# Design review: a nanobody against a Bacillales helix-turn-helix protein

Target, a helix-turn-helix protein from Bacillales, or one domain of it: MFGLGKPRSKFGKWLDKKGIKQQWVAEKSKVSRGTISQLAIDDSRSPTYKNAVKLIKVLREIDPSIRADQFWDI

Starting nanobody (VHH): EVQLVESGGGLVQPGGSLRLSCAASGFTISSSIVAWFRQAPGKEREGVSGILQGLDVTYYADSVKGRFTISSDNAKNTVYLQMNSLRPEDTAVYYCARASPDARRITLSEAYDYWGKGTLVTVSS

Computed backbone of the complex, before any changes:
Amino acid sequence: MFGLGKPRSKFGKWLDKKGIKQQWVAEKSKVSRGTISQLAIDDSRSPTYKNAVKLIKVLREIDPSIRADQFWDI
Amino acid sequence: EVQLVESGGGLVQPGGSLRLSCAASGFTISSSIVAWFRQAPGKEREGVSGILQGLDVTYYADSVKGRFTISSDNAKNTVYLQMNSLRPEDTAVYYCARASPDARRITLSEAYDYWGKGTLVTVSS
């Protein structure tokens, strides 16, 4: 079936597995919803360093062991 | 003003060790990305290792993994590169640099906005 979207990025899969909504991440991290959406779809897309810090801080409220290099090639 | 001052370079025989230091001023290393680059004569500058304390991440070029270790001392605002099992191919000027907060790919020299003057490492018998 041509036209299936890319599978979720590692970041996107993690959010889906934990049942975490992208809007909630945006509100808590103060990273734009558009940026989070792009990161959730595309493994080749890395956040800026400042955004990565904001995102990881929020995800660690859920799982304190989370590391940026699980998701991104920074 | 942001400054990065490298030290610890010198002449060493193959198989030897050196410890490079990067003393930072004008910013706090624990809140920044600090990395080591090197440039050998006639070659392009290449990333060696970096430390991202805000993300608890370190990285190494494939050519130095298992031989080089990056670390930091936040009280001294200093980043170190411990270089073990040195080879003639490690001969280069080693630079310490700080990345822009907007950097995405921190192995690329274009992501770095402040650079030290470098310290020479020569590995020769």
């Amino acid at each position: 079936m041509f036209g299936l979207g890319k599978p979720r990025s590692k970041f996107g899969k993690w959010l889906d597995k934990k049942g975490i909504k992208q809007q909630w991440v945006a509100e808590k991290s103060k990273v734009s919803r558009g940026t989070i959406s792009q990161l959730a779809i595309d493994d080749s897309r890395s956040p800026t360093y400042k955004n990565a810090v904001k995102l990881i801080k929020v995800l660690r409220e859920i799982d304190p062991s989370i590391r940026a290099d699980q998701f991104w090639d920074i | 003003e942001v400054q990065l001052v490298e030290s610890g370079g010198g002449l060493v025989q193959p198989g030897g060790s050196l410890r490079l230091s990067c003393a930072a001023s004008g910013f706090t290393i624990s809140s920044s990305i600090v990395a080591w680059f090197r440039q050998a004569p006639g070659k392009e500058r290449e990333g060696v290792s970096g430390i991202l304390q805000g993300l608890d991440v370190t990285y190494y070029a494939d050519s130095v993994k298992g031989r080089f270790t990056i670390s930091s001392d936040n009280a001294k605002n200093t980043v170190y590169l411990q270089m073990n099992s040195l080879r003639p191919e490690d001969t280069a000027v080693y630079y310490c640099a700080r990345a822009s907060p907007d950097a995405r790919r921190i192995t690329l020299s274009e992501a770095y906005d402040y650079w030290g003057k470098g310290t020479l490492v020569t590995v020769s018998s």

The site centres on the target helix carrying Tyr49, Lys50, Ala52, Val53, Ile56 and Arg60. It is flanked by the loop from Arg45 to Thr48 and by residues from Arg67 to the terminal Ile74.

In the starting binder, Ile33 of CDR1 and Leu52 and Leu55 of CDR2 gather around target Tyr49. Binder Asp56 pairs with target Arg60, while CDR3 hydrogen bonds to the target backbone and pairs its Asp102 with target Lys50. Numbering is sequential along each chain and follows no antibody scheme.

All structures and outcomes here come from computation, not measurement. Each design is compared with its parent, the best design up to that point.

## 1. Positions 54, 57 and 101

As a result of mutating glycine 54 to arginine, valine 57 to isoleucine and proline 101 to glycine, predicted affinity holds. Arg54 reaches target Val53 and Arg60, and residue 57 shifts from target Asp69 to Ile74, but binder Leu55 loses target Tyr49. Gly101 keeps the backbone hydrogen bond to target Lys50, which needs no side chain. The parent stays.

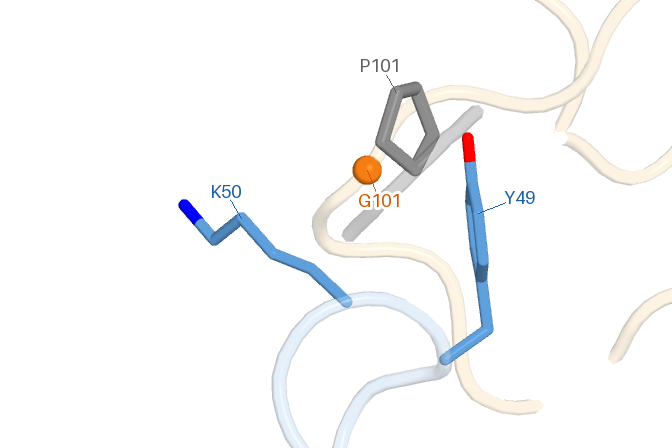
Proline 101 to glycine beside target Tyr49 and Lys50, with the old side chain gray, the new one orange and target residues blue. Here and below, any dashes link polar atoms that lie close in one sampled model; some don't hold up in repeat predictions, and the text doesn't count them.

## 2. Positions 54, 55 and 105

For glycine 54 to serine, leucine 55 to lysine and arginine 105 to proline, the computed verdict is strongly detrimental. No reliable complex emerges. In the parent, Leu55 nestles among target Tyr49, Ala52, Val53, Ile56 and Ala68. Burying a charge there is probably costly, although the other mutations may contribute.

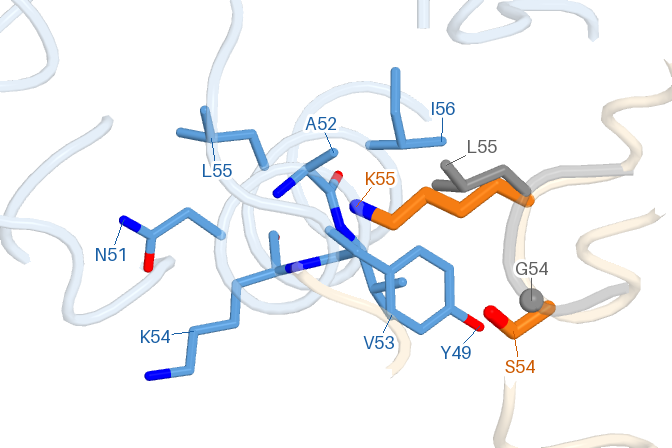
Leucine 55 to lysine and glycine 54 to serine, overlaid on the parent's pose near target Tyr49, Ala52, Val53 and Ile56.

## 3. Positions 54, 101 and 104

The design with glycine 54 to phenylalanine, proline 101 to serine and arginine 104 to glutamine is predicted to bind about as tightly as the parent, which stays. Phe54 lies against target Val53 and Lys57 and Ser101 against Lys50, while binder Leu55 loses Tyr49. Gln104 gives up contacts with target Ser46 and Thr48 but also removes a positive charge near Arg45, so gains and losses may cancel.

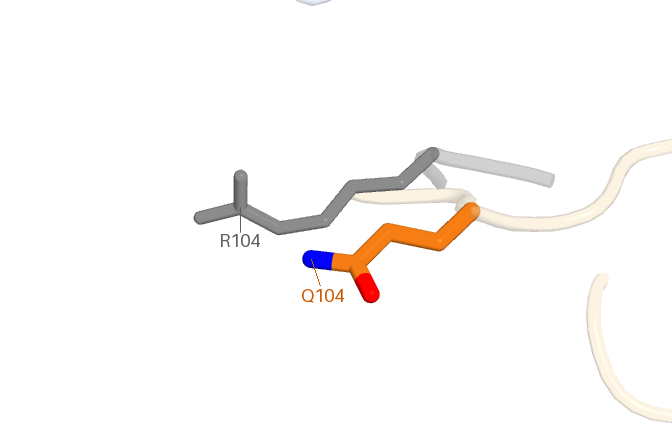
Arginine 104 to glutamine, with the parent overlaid on the new pose and no target residue near enough to draw.

## 4. Positions 32, 101 and 105

After serine 32 to asparagine, proline 101 to lysine and arginine 105 to serine, the modelled binder holds the target about as tightly as the parent does. Ser32 and Arg105 only graze the target, leaving little to lose. Lys101 drops the backbone bond to target Lys50 without evident net cost. None of these mutations is kept.

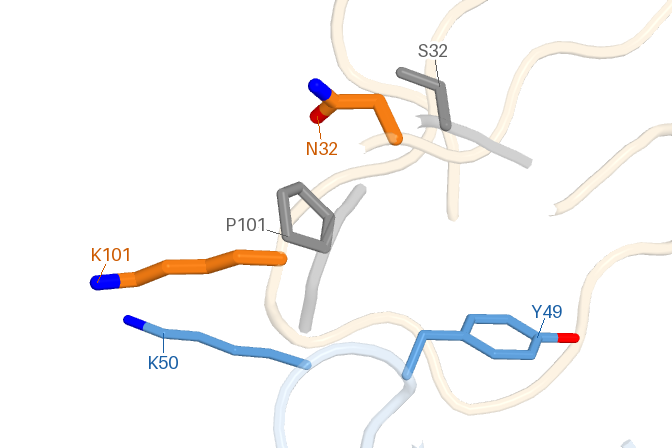
Proline 101 to lysine and serine 32 to asparagine, with target Tyr49 and Lys50.

## 5. Positions 55 and 103

With leucine 55 to phenylalanine and alanine 103 to proline, predicted affinity is severely compromised. The binder cannot be placed with confidence, but the parent suggests two causes. A rigid ring may not fit where Leu55 sits, and proline lacks the amide hydrogen that Ala103 may use in its backbone bond with target Tyr49.

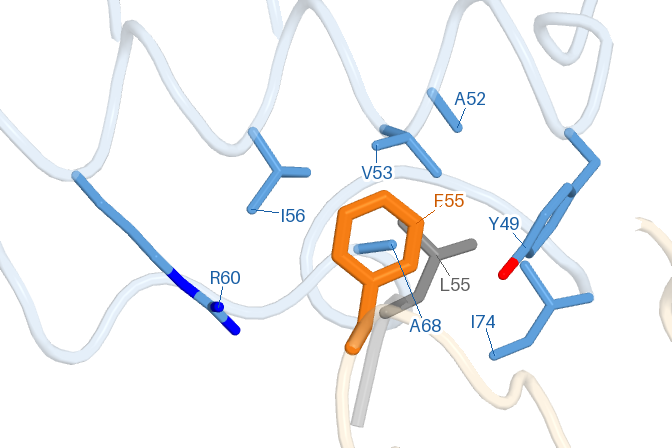
Leucine 55 to phenylalanine among target Tyr49, Ala52, Val53, Ile56 and Ala68.

## 6. Positions 56 and 57

With aspartate 56 to glycine and valine 57 to isoleucine in place, the binder is expected to bind much the same. Gly56 loses the salt bridge to target Arg60 and the hydrogen bond to Arg67, while Ile57 trades target Asp69 for Ile74. Either those polar contacts add little, as is common near solvent, or the new packing compensates. The parent stays.

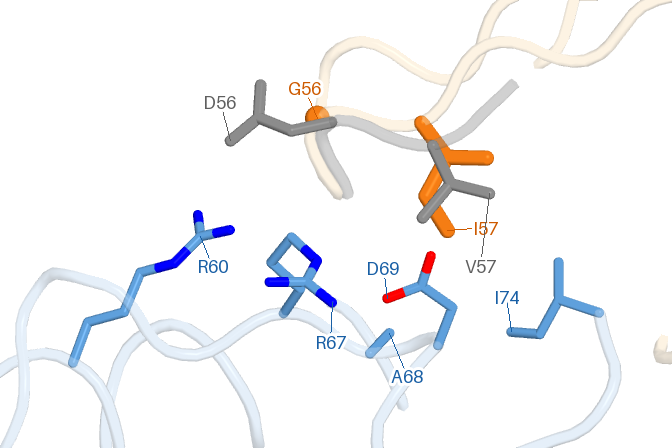
Valine 57 to isoleucine and aspartate 56 to glycine, with target Arg60, Arg67, Asp69 and Ile74.

## 7. Positions 31, 33 and 55

As a result of serine 31 to arginine, isoleucine 33 to leucine and leucine 55 to asparagine, predicted affinity decreases. The binding geometry is uncertain. All three parent residues lie by target Tyr49, and polar asparagine seems a poor match for the nonpolar surface under Leu55, though its effect is not isolated.

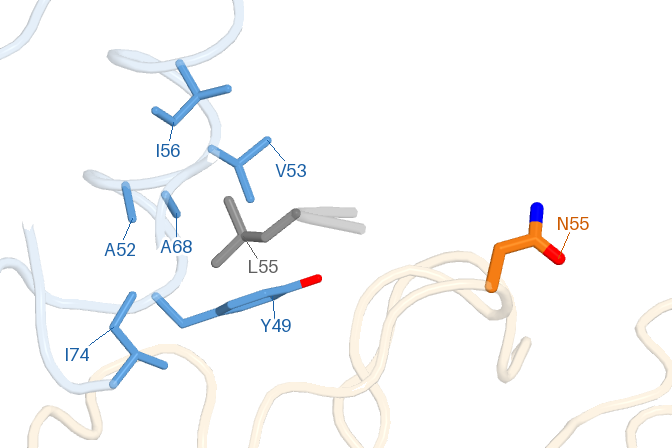
Leucine 55 to asparagine, overlaid on the parent's pose near target Tyr49, Ala52, Val53 and Ile56.

## 8. Positions 33 and 57

For isoleucine 33 to valine and valine 57 to leucine, the computed verdict is strongly beneficial. Residue 33 still rests on target Tyr49 and residue 57 on target Asp69, so the contacts do not explain the gain. Trimming one side chain and lengthening the other may let the loops seat better. This design becomes the parent.

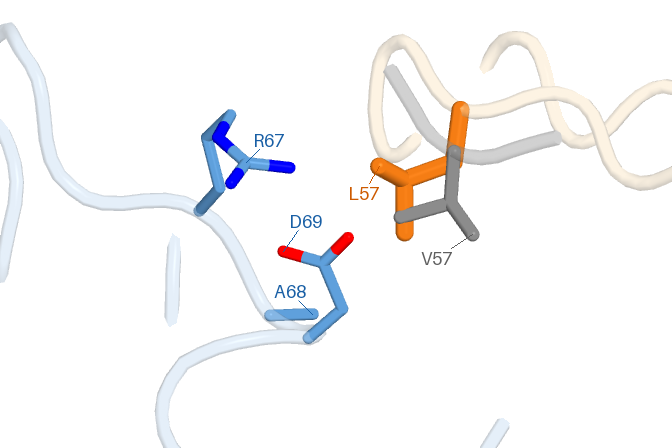
Valine 57 to leucine beside target Arg67, Ala68 and Asp69.

## 9. Positions 31, 54 and 106

The design with serine 31 to threonine, glycine 54 to leucine and isoleucine 106 to tyrosine is predicted to bind far less tightly than the parent. Thr31 only brushes the target, and Tyr106 keeps the contact with target Ile74. Leu54 gains target Val53, Lys57 and Arg60 but loses glycine's backbone hydrogen bond to Tyr49, and binder Leu55 also leaves that tyrosine. The weakened hold on Tyr49 may outweigh the additions in this setting.

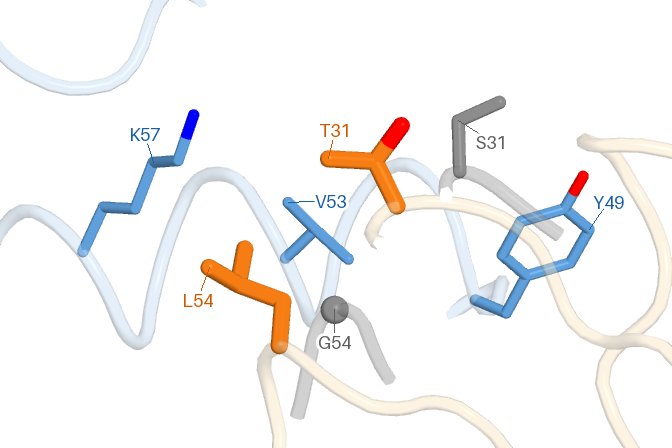
Glycine 54 to leucine and serine 31 to threonine, with target Tyr49, Val53 and Lys57.

## 10. Positions 52, 57 and 101

After leucine 52 to lysine, leucine 57 to phenylalanine and proline 101 to valine, the modelled binder holds the target far more loosely. There is no dependable structure to inspect. The parent's Leu52 leans on target Tyr49, so a charge there is a reasonable suspect, but contacts with target Asp69 and Lys50 could also suffer.

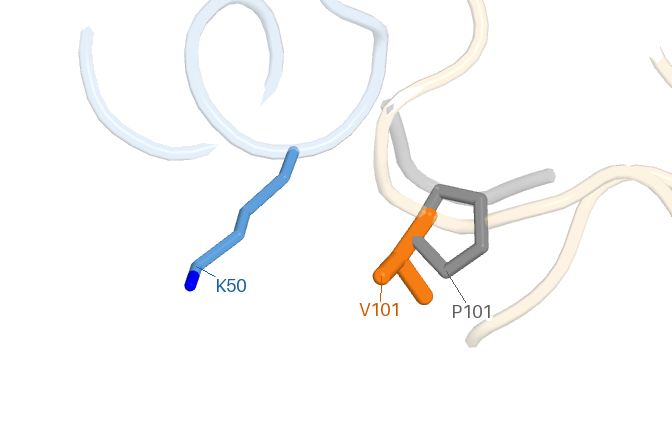
Proline 101 to valine beside target Lys50.

## 11. Positions 31, 52 and 106

With serine 31 to threonine, leucine 52 to isoleucine and isoleucine 106 to tyrosine, predicted affinity is improved. The mutations converge on target Tyr49: Thr31 gains a backbone hydrogen bond to it, Ile52 stays against it, and the larger Tyr106 spans both it and Ile74. Binder Leu57, Pro101 and Arg105 add contacts with target Ile74, Tyr49 and Asp73, respectively.

Design 9 shares Thr31 and Tyr106, so the difference lies in having Ile52, keeping Gly54, or both. All three mutations pass into the new parent.

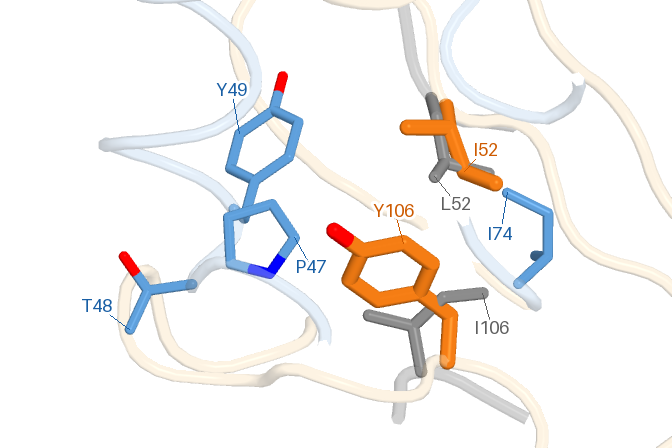
Isoleucine 106 to tyrosine and leucine 52 to isoleucine, with target Pro47, Thr48, Tyr49 and Ile74.

## 12. Positions 59, 101 and 106

With tyrosine 59 to leucine, proline 101 to methionine and tyrosine 106 to valine in place, the binder is expected to bind worse. Residue 59 remains marginal. Val106 touches target Ile74 but no longer reaches Tyr49, and binder residues 54 and 101 lose their backbone bonds to that tyrosine. New packing by Met101 against target Tyr49 and Lys50 apparently does not make up for this.

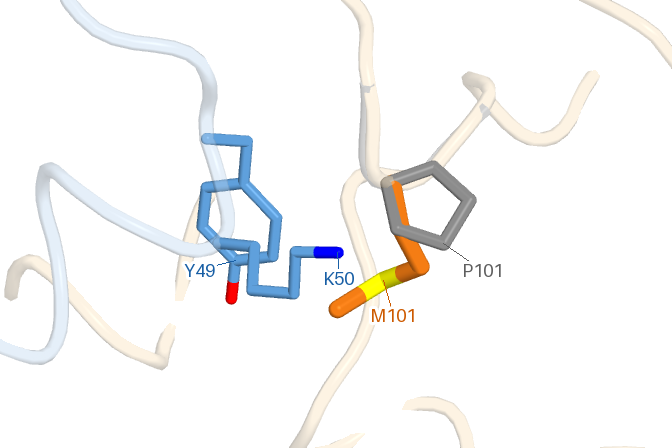
Proline 101 to methionine beside target Tyr49 and Lys50.

## 13. Positions 54, 57 and 101

As a result of glycine 54 to glutamate, leucine 57 to phenylalanine and proline 101 to threonine, predicted affinity decreases. Residues 57 and 101 keep their partners, and Glu54 hydrogen bonds to target Tyr49, as do binder Ser32 and Tyr106. However, binder Leu55 loses Tyr49 and Asp56 loses target Arg67. Those losses, or the charge of Glu54 against nonpolar target Val53, may account for the decline.

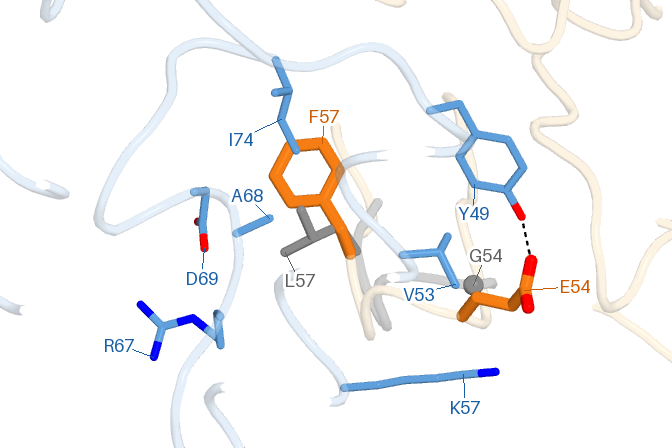
Leucine 57 to phenylalanine and glycine 54 to glutamate, with target Tyr49, Val53, Asp69 and Ile74.

## 14. Positions 33 and 56

For valine 33 to asparagine and aspartate 56 to tryptophan, the computed verdict is strongly detrimental. No convincing binding arrangement results. Asn33 puts a polar group where valine meets target Tyr49, and Trp56 cannot form the salt bridge to target Arg60. Design 6 tolerates losing that bridge, so polarity at 33 or bulk at 56 is the likelier cause.

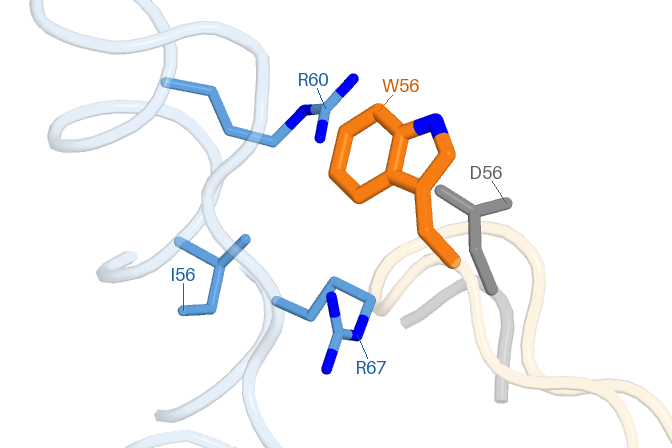
Aspartate 56 to tryptophan near target Ile56, Arg60 and Arg67.

## 15. Positions 54, 109 and 111

The design with glycine 54 to leucine, serine 109 to glutamate and alanine 111 to serine is predicted to bind more tightly than the parent, and replaces it. Leu54 exchanges the backbone bond to target Tyr49 for nonpolar contact with Val53. Binder Leu55 loses target Ala68 and gains a backbone hydrogen bond to Arg60. Unlike in design 9, it also keeps Tyr49, perhaps because residue 52 is now isoleucine. Residues 109 and 111 make no lasting contact, but could act indirectly.

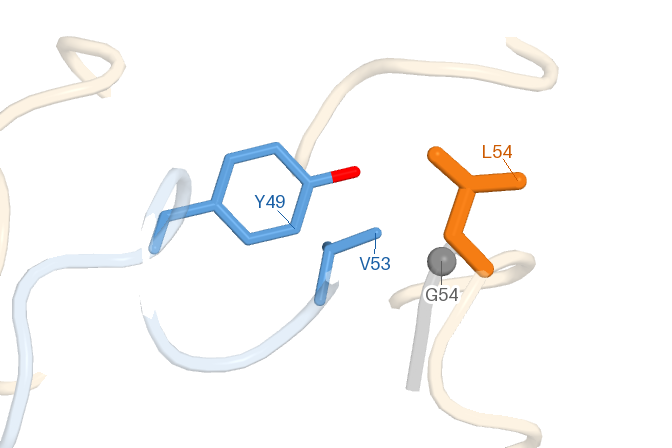
Glycine 54 to leucine beside target Tyr49 and Val53.

## 16. Positions 52, 59 and 104

After isoleucine 52 to glutamate, tyrosine 59 to asparagine and arginine 104 to aspartate, the modelled binder holds the target far more loosely. Its placement is unreliable. In the parent, Ile52 and Tyr59 cover target Tyr49 and Ile74, surfaces that probably disfavor charged or small polar partners. Asp104 might attract target Arg45, but it puts arginine's contacts with Ser46 and Thr48 at risk.

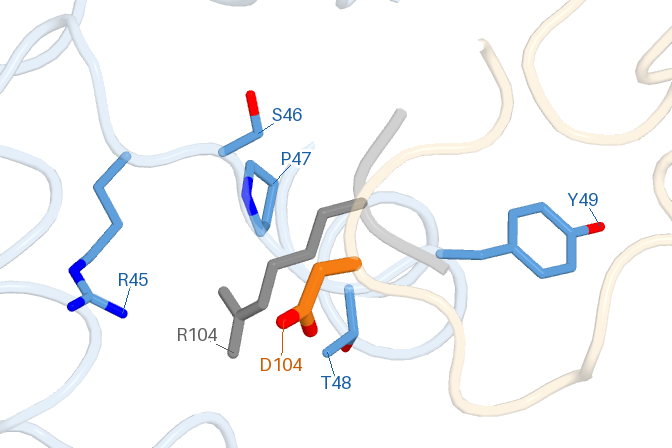
Arginine 104 to aspartate, overlaid on the parent's pose beside target Arg45 through Tyr49.

## 17. Positions 59 and 106

With tyrosine 59 to phenylalanine and tyrosine 106 to phenylalanine, predicted affinity is essentially unaltered. Phe106 still spans target Tyr49 and Ile74, suggesting that the ring matters more than its hydroxyl. Residue 59 loses steady contact with Ile74, and binder Arg105 its hydrogen bond there, at no clear cost. The parent stays.

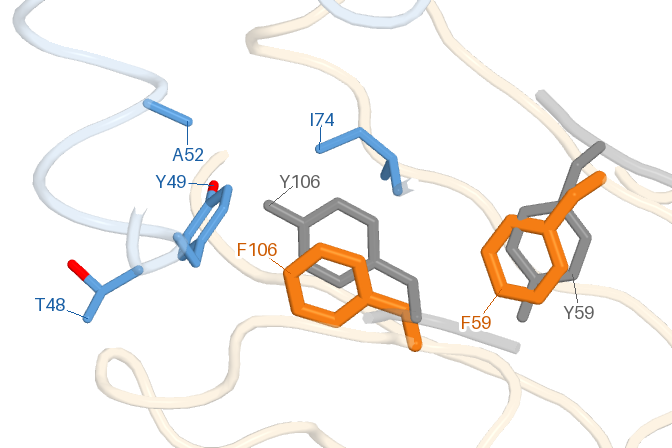
Tyrosines 106 and 59 to phenylalanine, with target Thr48, Tyr49, Ala52 and Ile74.

## The final design and what the target favors

The best overall is design 15: EVQLVESGGGLVQPGGSLRLSCAASGFTISTSVVAWFRQAPGKEREGVSGIIQLLDLTYYADSVKGRFTISSDNAKNTVYLQMNSLRPEDTAVYYCARASPDARRYTLEESYDYWGKGTLVTVSS

It carries Thr31, Val33, Ile52, Leu54, Leu57, Tyr106, Glu109 and Ser111, accumulated from designs 8, 11 and 15. Its interface is confidently modelled, and it is predicted to bind far better than the starting nanobody.

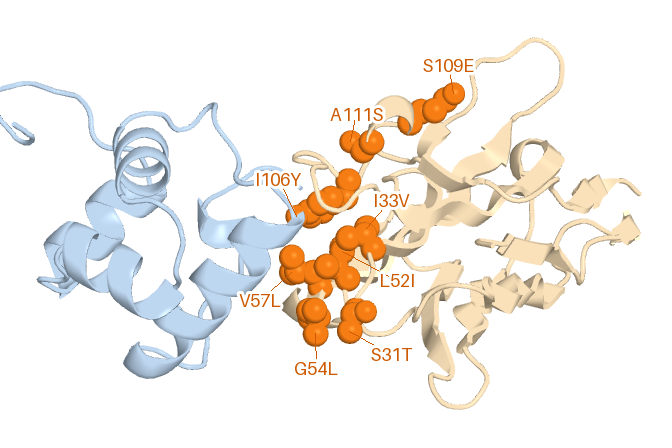
The final complex, with the target pale blue, the binder pale orange and side chains that differ from the start as orange spheres.

The predictions favor a binder that encloses target Tyr49 and covers the neighbouring Val53 and Ile74. Because every design combines mutations, individual preferences are inferences. The core appears to need aliphatic side chains at binder positions 33, 52 and 55, with leucine at 57 toward target Asp69 and Ile74 and an aromatic ring at 106 bridging Tyr49 and Ile74. Leucine at 54 can cover target Val53, but its value seems to depend on the surrounding sequence.

Around that core, binder residues 31, 101 and 103 make backbone hydrogen bonds at target Tyr49 and Lys50. The salt bridge from binder Asp102 is untested, while Asp56, Pro101 and Arg104 are each replaceable in some combinations.

The predictions argue against charged or polar residues at 33, 52 and 55, and more tentatively against bulky aromatics at 55 or 56 and new prolines at 103 or 105. They favor closely fitting nonpolar side chains that extend the interface while preserving the packing around target Tyr49.